Engineer: Which surface of the target, a cofilin from Sclerotiniaceae, does this 73-residue minibinder cover?

Target sequence: MKLQKKIKWIVYKINDEGTKVVVDTSSESADWEPFREVLVNAKALNKNKTQGKGPRYAVYDFNYDLANGEGQRTKLTFISWSPDDASTFPKMMYASTKESFKRALSGLSGDELQANDEADLEENEMLKTVSKGTAALK

Starting binder: SAAAADSDDTMESLYRQAEALSSGDSPDSSFLNFPLRELHEFLLENASDDMDDDEFEKLMKKFQRMIRRRRRR

Analyst: Binder helix 1 lies across the target's strands and an adjoining loop, around Ile10, Leu76 and Leu105. Helix 2 covers the target's loop at Thr19 and its helical face from Phe89 to Ser100. Both the complexes and the binding outcomes are computed, not measured.

Engineer: Does binding get worse or better with D9K/S22A?

Analyst: Better, by prediction, so this variant becomes the running best. Binder Ala22 keeps the serine's backbone hydrogen bond to target Lys20 but loses contact with Val22, while position 9 only grazes the target either way. Binder Leu21 and Asp28 now reach target Ala104. Neither replacement can be credited alone.

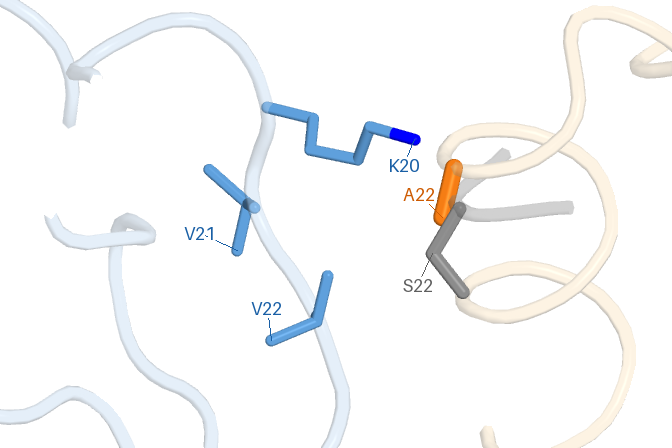
S22A beside target Lys20, Val21 and Val22, with the old side chain gray, the new one orange and target residues blue. The close-ups each come from a single predicted structure, whose polar contacts are dashed; a bond that most other predictions lack is treated as absent in the text.

Engineer: Determine whether binding rises after P35Y.

Analyst: Yes, predicted binding rises, and the replacement is kept. Binder Pro35, in helix 2, has no lasting target contact, whereas tyrosine rests against target Ser96 and hydrogen-bonds to its backbone. That added anchor probably helps, and removing proline may also steady the helix.

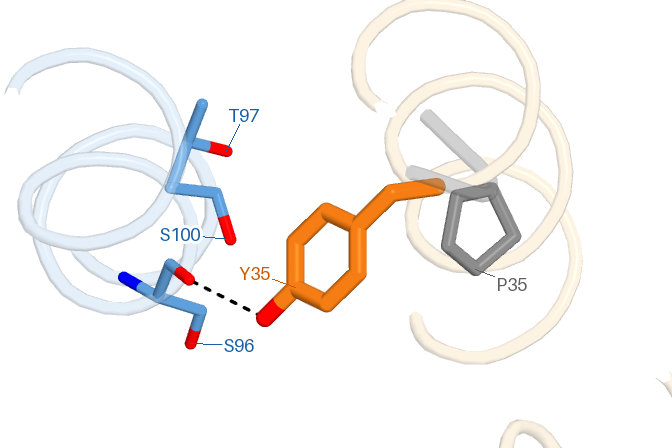
P35Y with target Ser96, Thr97 and Ser100.

Engineer: Is binding lost with A47R?

Analyst: Yes, modelled binding declines. The binder's loop residue Ala47 touches target Met92 and makes a backbone hydrogen bond to target Lys47. Arginine loses both, although binder Asn46 picks up a bond to that lysine. A positive side chain may be unwelcome beside another.

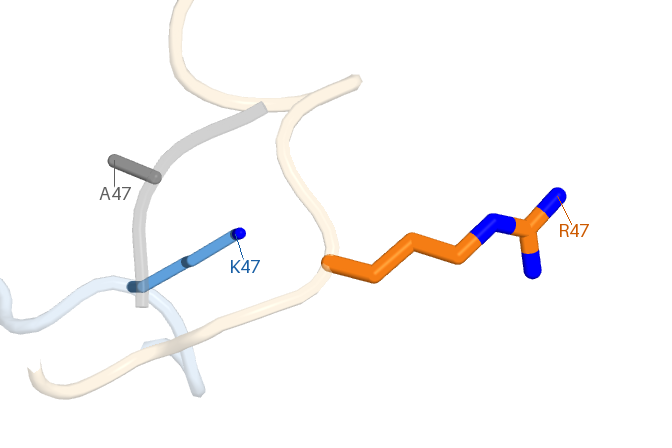
A47R near target Lys47, with the old binder laid onto the new pose.

Engineer: Is the L39Y variant a better binder than the running best?

Analyst: No, it's predicted to be poorer. Binder Leu39, in helix 2, sits against target Met93 and Ser96. Tyrosine trades Met93 for Thr97 and bonds to the Ser96 backbone, while binder Tyr35 loses its hold there. The two tyrosines seem to compete for one site.

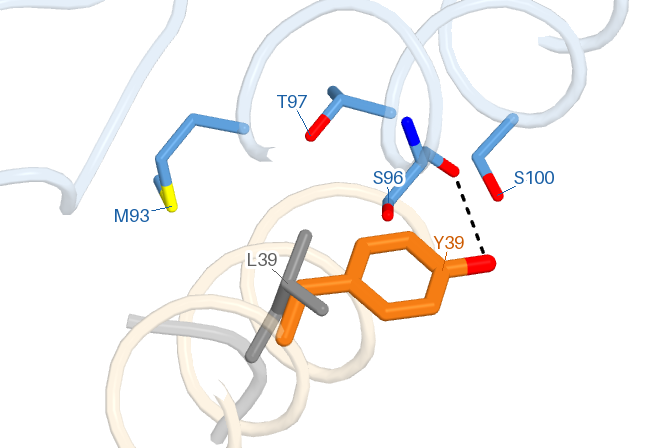
L39Y with target Met93, Ser96 and Thr97.

Engineer: Does L14E/Y15F make binding worse or better?

Analyst: Far worse, in the prediction. Binder Leu14 nestles among target Val59, Leu76, Leu105 and Leu108, a patch that glutamate hardly engages. Binder Phe15 lacks the tyrosine's contact with target Val23, and binder Gln17 lets go of target Ser106. Charge in a hydrophobic patch is the likeliest cause, though the replacements aren't separated.

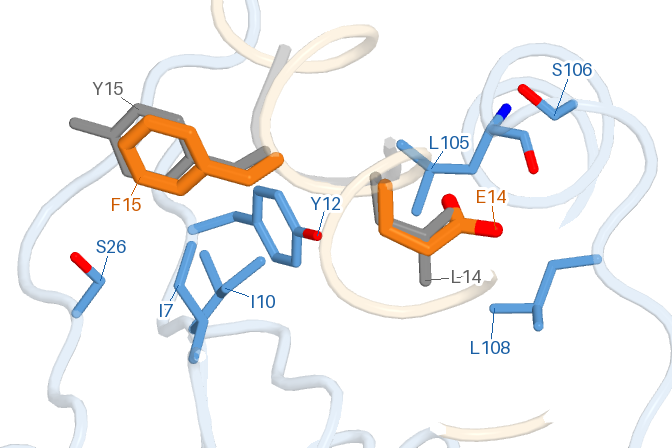
L14E/Y15F with target Ile7, Ile10, Leu105 and Leu108.

Engineer: Does binding rise after E12D?

Analyst: No, computed binding stays flat. Binder Glu12, in helix 1, only brushes target Lys5 and Ile7. Aspartate keeps the charge and is similarly peripheral, so the running best retains glutamate.

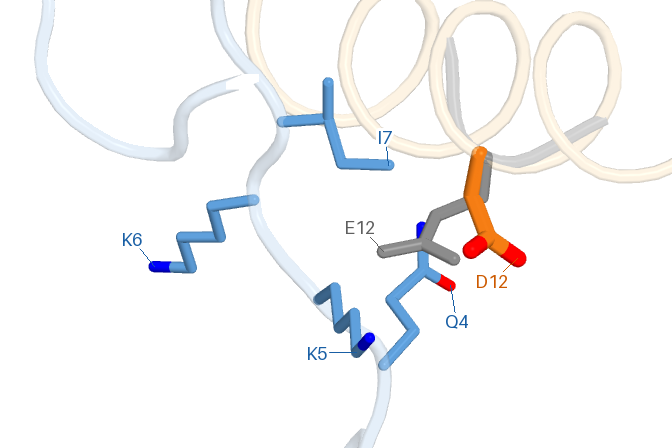
E12D with target Gln4, Lys5 and Ile7.

Engineer: Is binding lost with A22L?

Analyst: Yes, predicted binding declines sharply. Binder Leu22 keeps the backbone bond to target Lys20 and adds contact with Val22. Further along helix 1, however, Leu14 leaves target Leu76, Met11 leaves target Asp61, and Asp8 loses its salt bridge to target Lys8. The extra bulk may lever the helix out of place.

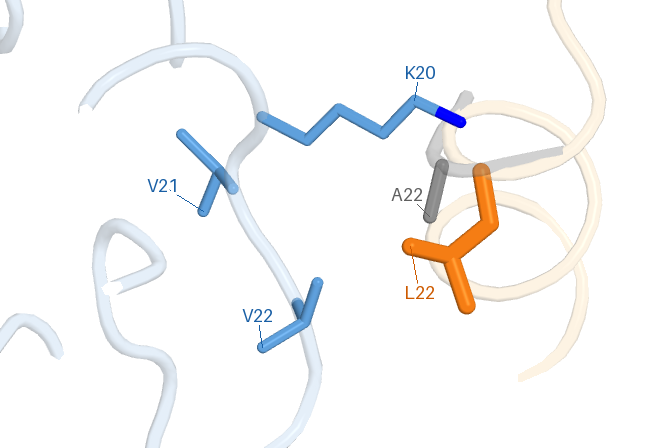
A22L with target Lys20, Val21 and Val22.

Engineer: Does T10H/Y15V bind better than the running best?

Analyst: No, it's expected to bind more poorly. Binder His10 keeps the threonine's contacts with target Leu76 and Gly107 and adds a bond to the Ser106 backbone. Binder Val15 still meets target Ile7 and Ile10 but no longer reaches Val23 or Ser26, and binder Leu14 loses target Leu76. Removing the broad aromatic ring may be the cost, but histidine could contribute.

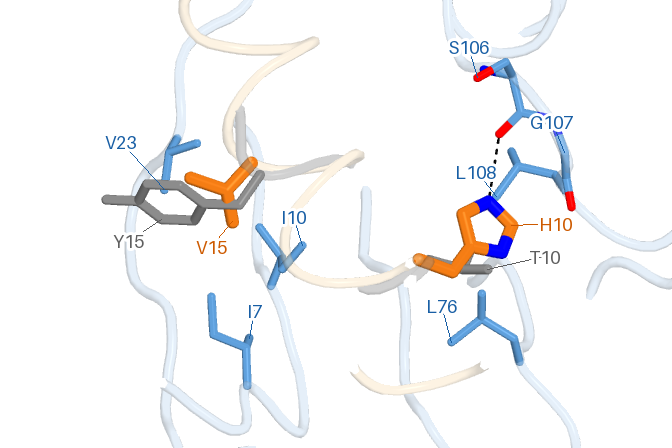
T10H/Y15V with target Ile7, Ile10, Val23, Leu76 and Ser106.

Engineer: Is binding worse or better with E12Q/D49E?

Analyst: Neither, by prediction. Binder Gln12 turns a glancing contact into a hydrogen bond to the backbone of target Lys5. In the binder's loop, Glu49 adds bonds to the backbones of target Thr88 and Phe89, while binder Asp8 loses target Lys6. Such polar bonds may merely replace bonds to water. Neither replacement is kept.

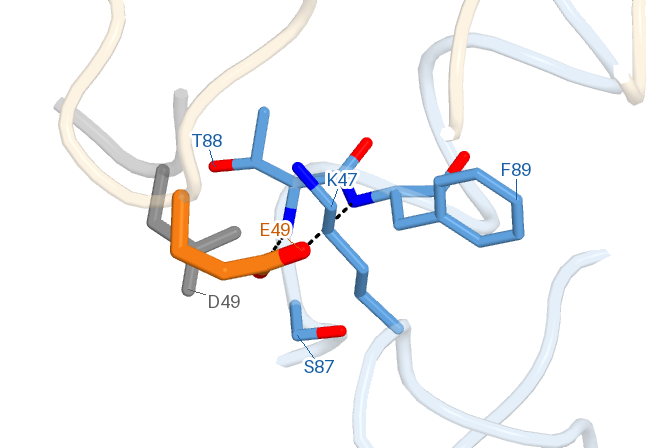
D49E with target Lys47, Thr88 and Phe89.

Engineer: Determine whether binding rises after L39Q/D49L.

Analyst: No, modelled binding falls. Binder Gln39 stays on target Met93 but exchanges packing against Ser96 for a hydrogen bond. Binder Leu49 loses the aspartate's backbone bond to target Thr88. Either a polar group beside methionine or a loosened loop could be responsible.

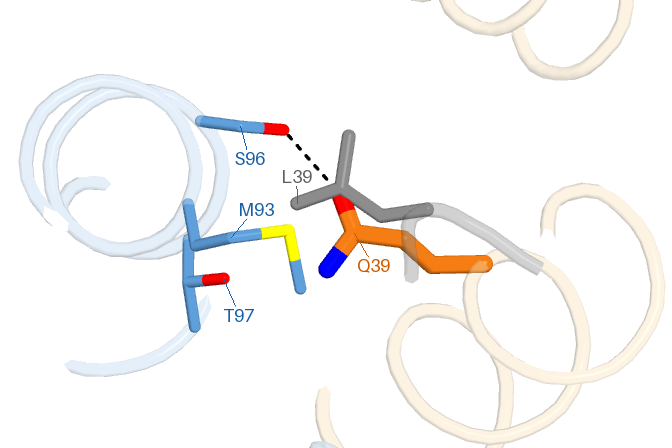
L39Q with target Met93, Ser96 and Thr97.

Engineer: Is binding lost with L36I/A47L?

Analyst: No, a gain is predicted, and both join the running best. Binder Ile36, in helix 2, swaps target Ile14 for Gly18 while keeping Thr19, Lys20 and Thr97. Binder Leu47 retains its backbone bond and shifts from target Met92 to Thr88 and Phe89. Binder His40 and Asp49 each lose a hydrogen bond, so a better nonpolar fit may outweigh those losses. Which replacement matters more is unresolved.

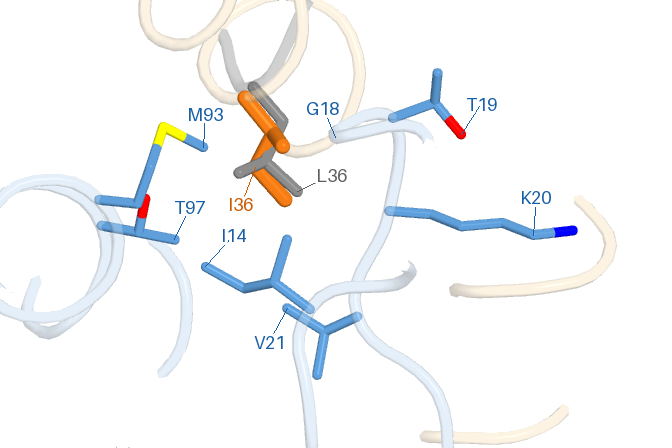
L36I with target Ile14, Gly18, Thr19, Lys20 and Thr97.

Engineer: Is the R73Q variant a better binder than the running best?

Analyst: No, they're predicted to be on par, and arginine stays. This is the binder's C-terminal residue, where neither side chain makes sustained contact with the target.

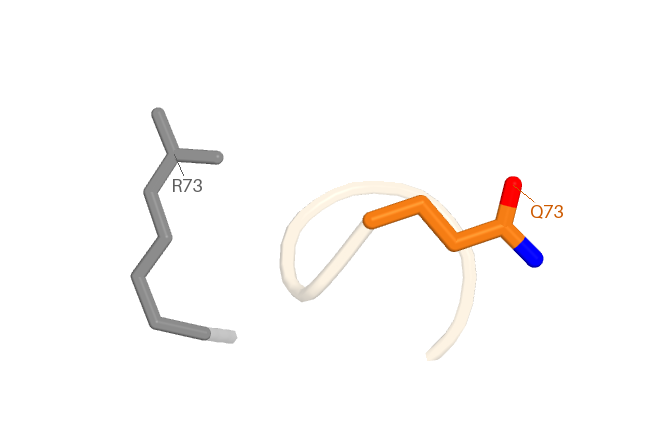
R73Q, with the old binder laid onto the new pose and no target residue close enough to draw.

Engineer: Does binding get worse or better with S30R/L44M?

Analyst: Neither, as modelled. In binder helix 2, position 30 stays clear of the target. Met44 keeps the leucine's contact with target Phe89 and adds packing and a backbone bond to target Lys47, while binder Asp28 loses target Ala104. The running best stands.

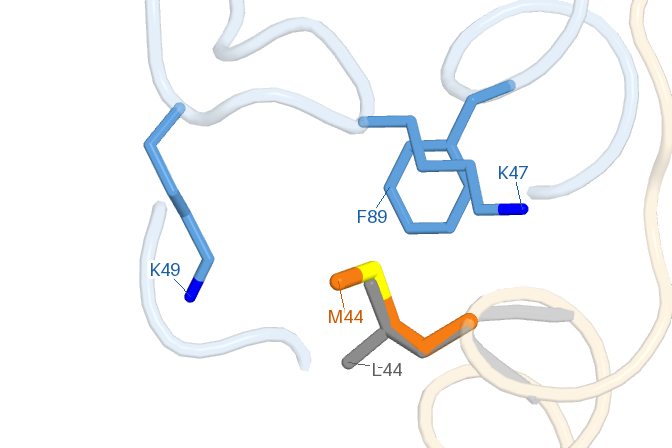
L44M with target Lys47, Lys49 and Phe89.

Engineer: Does binding rise after L44E?

Analyst: No, predicted binding stays flat, so leucine remains. Binder Glu44 still leans on target Phe89 and gains a salt bridge to Lys49. The cost of stripping water from those charges may cancel their attraction.

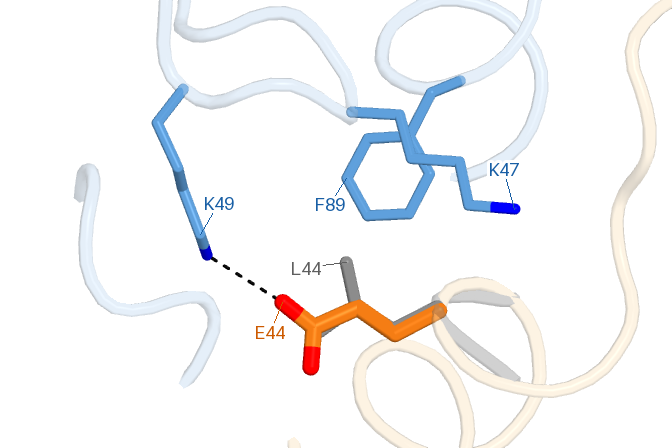
L44E with target Lys47, Lys49 and Phe89.

Engineer: Is binding lost with A22I/F56Y?

Analyst: Yes, computed binding declines. Binder Ile22 touches target Val22 but forfeits the backbone bond to Lys20. Binder Leu14 loses target Leu76, and binder Leu21 moves from target Ala104 to Phe101. In helix 3, binder Tyr56 keeps target Thr88 and adds Met92. The resemblance to A22L points to bulk at position 22, without clearing the tyrosine.

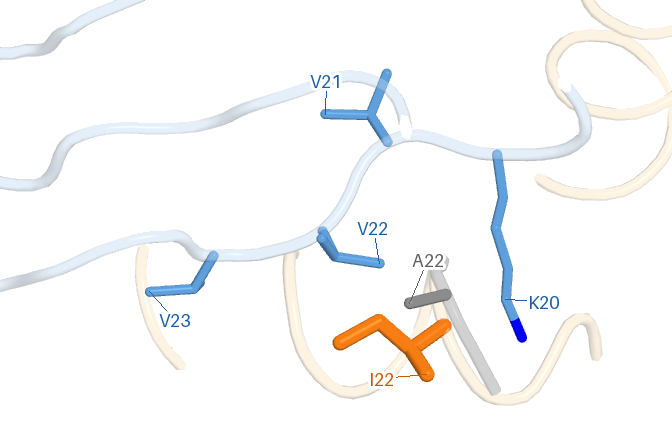
A22I with target Lys20, Val22 and Val23.

Engineer: Does S7Y/A18G bind better than the running best?

Analyst: No, they're on par in the prediction. In binder helix 1, Tyr7 exchanges the serine's hydrogen bond to target Asp61 for packing against Asp61, Thr74, Lys75 and Leu76. Binder Gly18 largely gives up the alanine's contact with target Tyr12, though binder Leu14 gains a backbone bond there. Gains and losses may cancel, and neither replacement is kept.

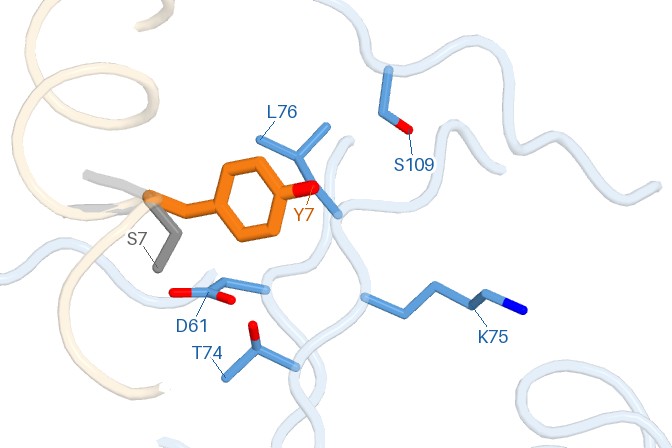
S7Y with target Asp61, Thr74, Lys75 and Leu76.

Engineer: Is binding worse or better with S23R/L44M?

Analyst: Neither is expected. Binder position 23, in helix 1, has no stable target contact as serine or arginine. Binder Met44 again adds target Lys47 to its Phe89 contact, while binder Ala22 loses its bond to target Lys20. The running best is unchanged.

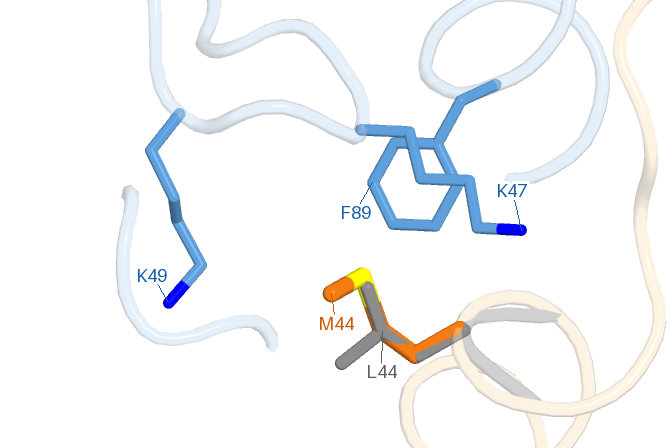
L44M beside target Lys47, Lys49 and Phe89.

Engineer: Which design is best overall?

Analyst: The one carrying D9K/S22A/P35Y/L36I/A47L. It is predicted to bind far better than the start, with a confidently modelled interface.

Its sequence: SAAAADSDKTMESLYRQAEALASGDSPDSSFLNFYIRELHEFLLENLSDDMDDDEFEKLMKKFQRMIRRRRRR

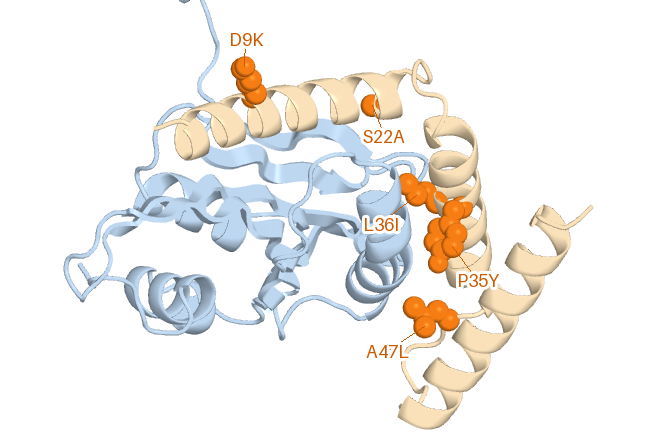
The whole final complex, with the target pale blue, the binder pale orange and side chains that differ from the start as orange spheres.

Engineer: What does this target want from a binder?

Analyst: The predictions favor a hydrophobic face on helix 1. Binder Met11 and Leu14 cover the patch around target Val59 and Leu76, and binder Tyr15 spans target Ile7 to Ser26. Position 22 appears to need a small side chain such as alanine, probably to keep that face seated.

On helix 2, they favor Tyr35 bonding to the backbone of target Ser96, the only gain traced to a single replacement. Aliphatic side chains at binder positions 36, 39 and 43, with Leu47 in the following loop, cover the target's Thr19 loop and its helix from Thr88 to Thr97.

They disfavor bulk at binder position 22, tyrosine at 39 and arginine at 47. Paired replacements also caution against charge at 14, a small side chain at 15 and a polar one at 39. Positions 12, 23, 30, 44 and 73 tolerate the replacements tried, and extra hydrogen bonds or a salt bridge at the margins bring no predicted gain.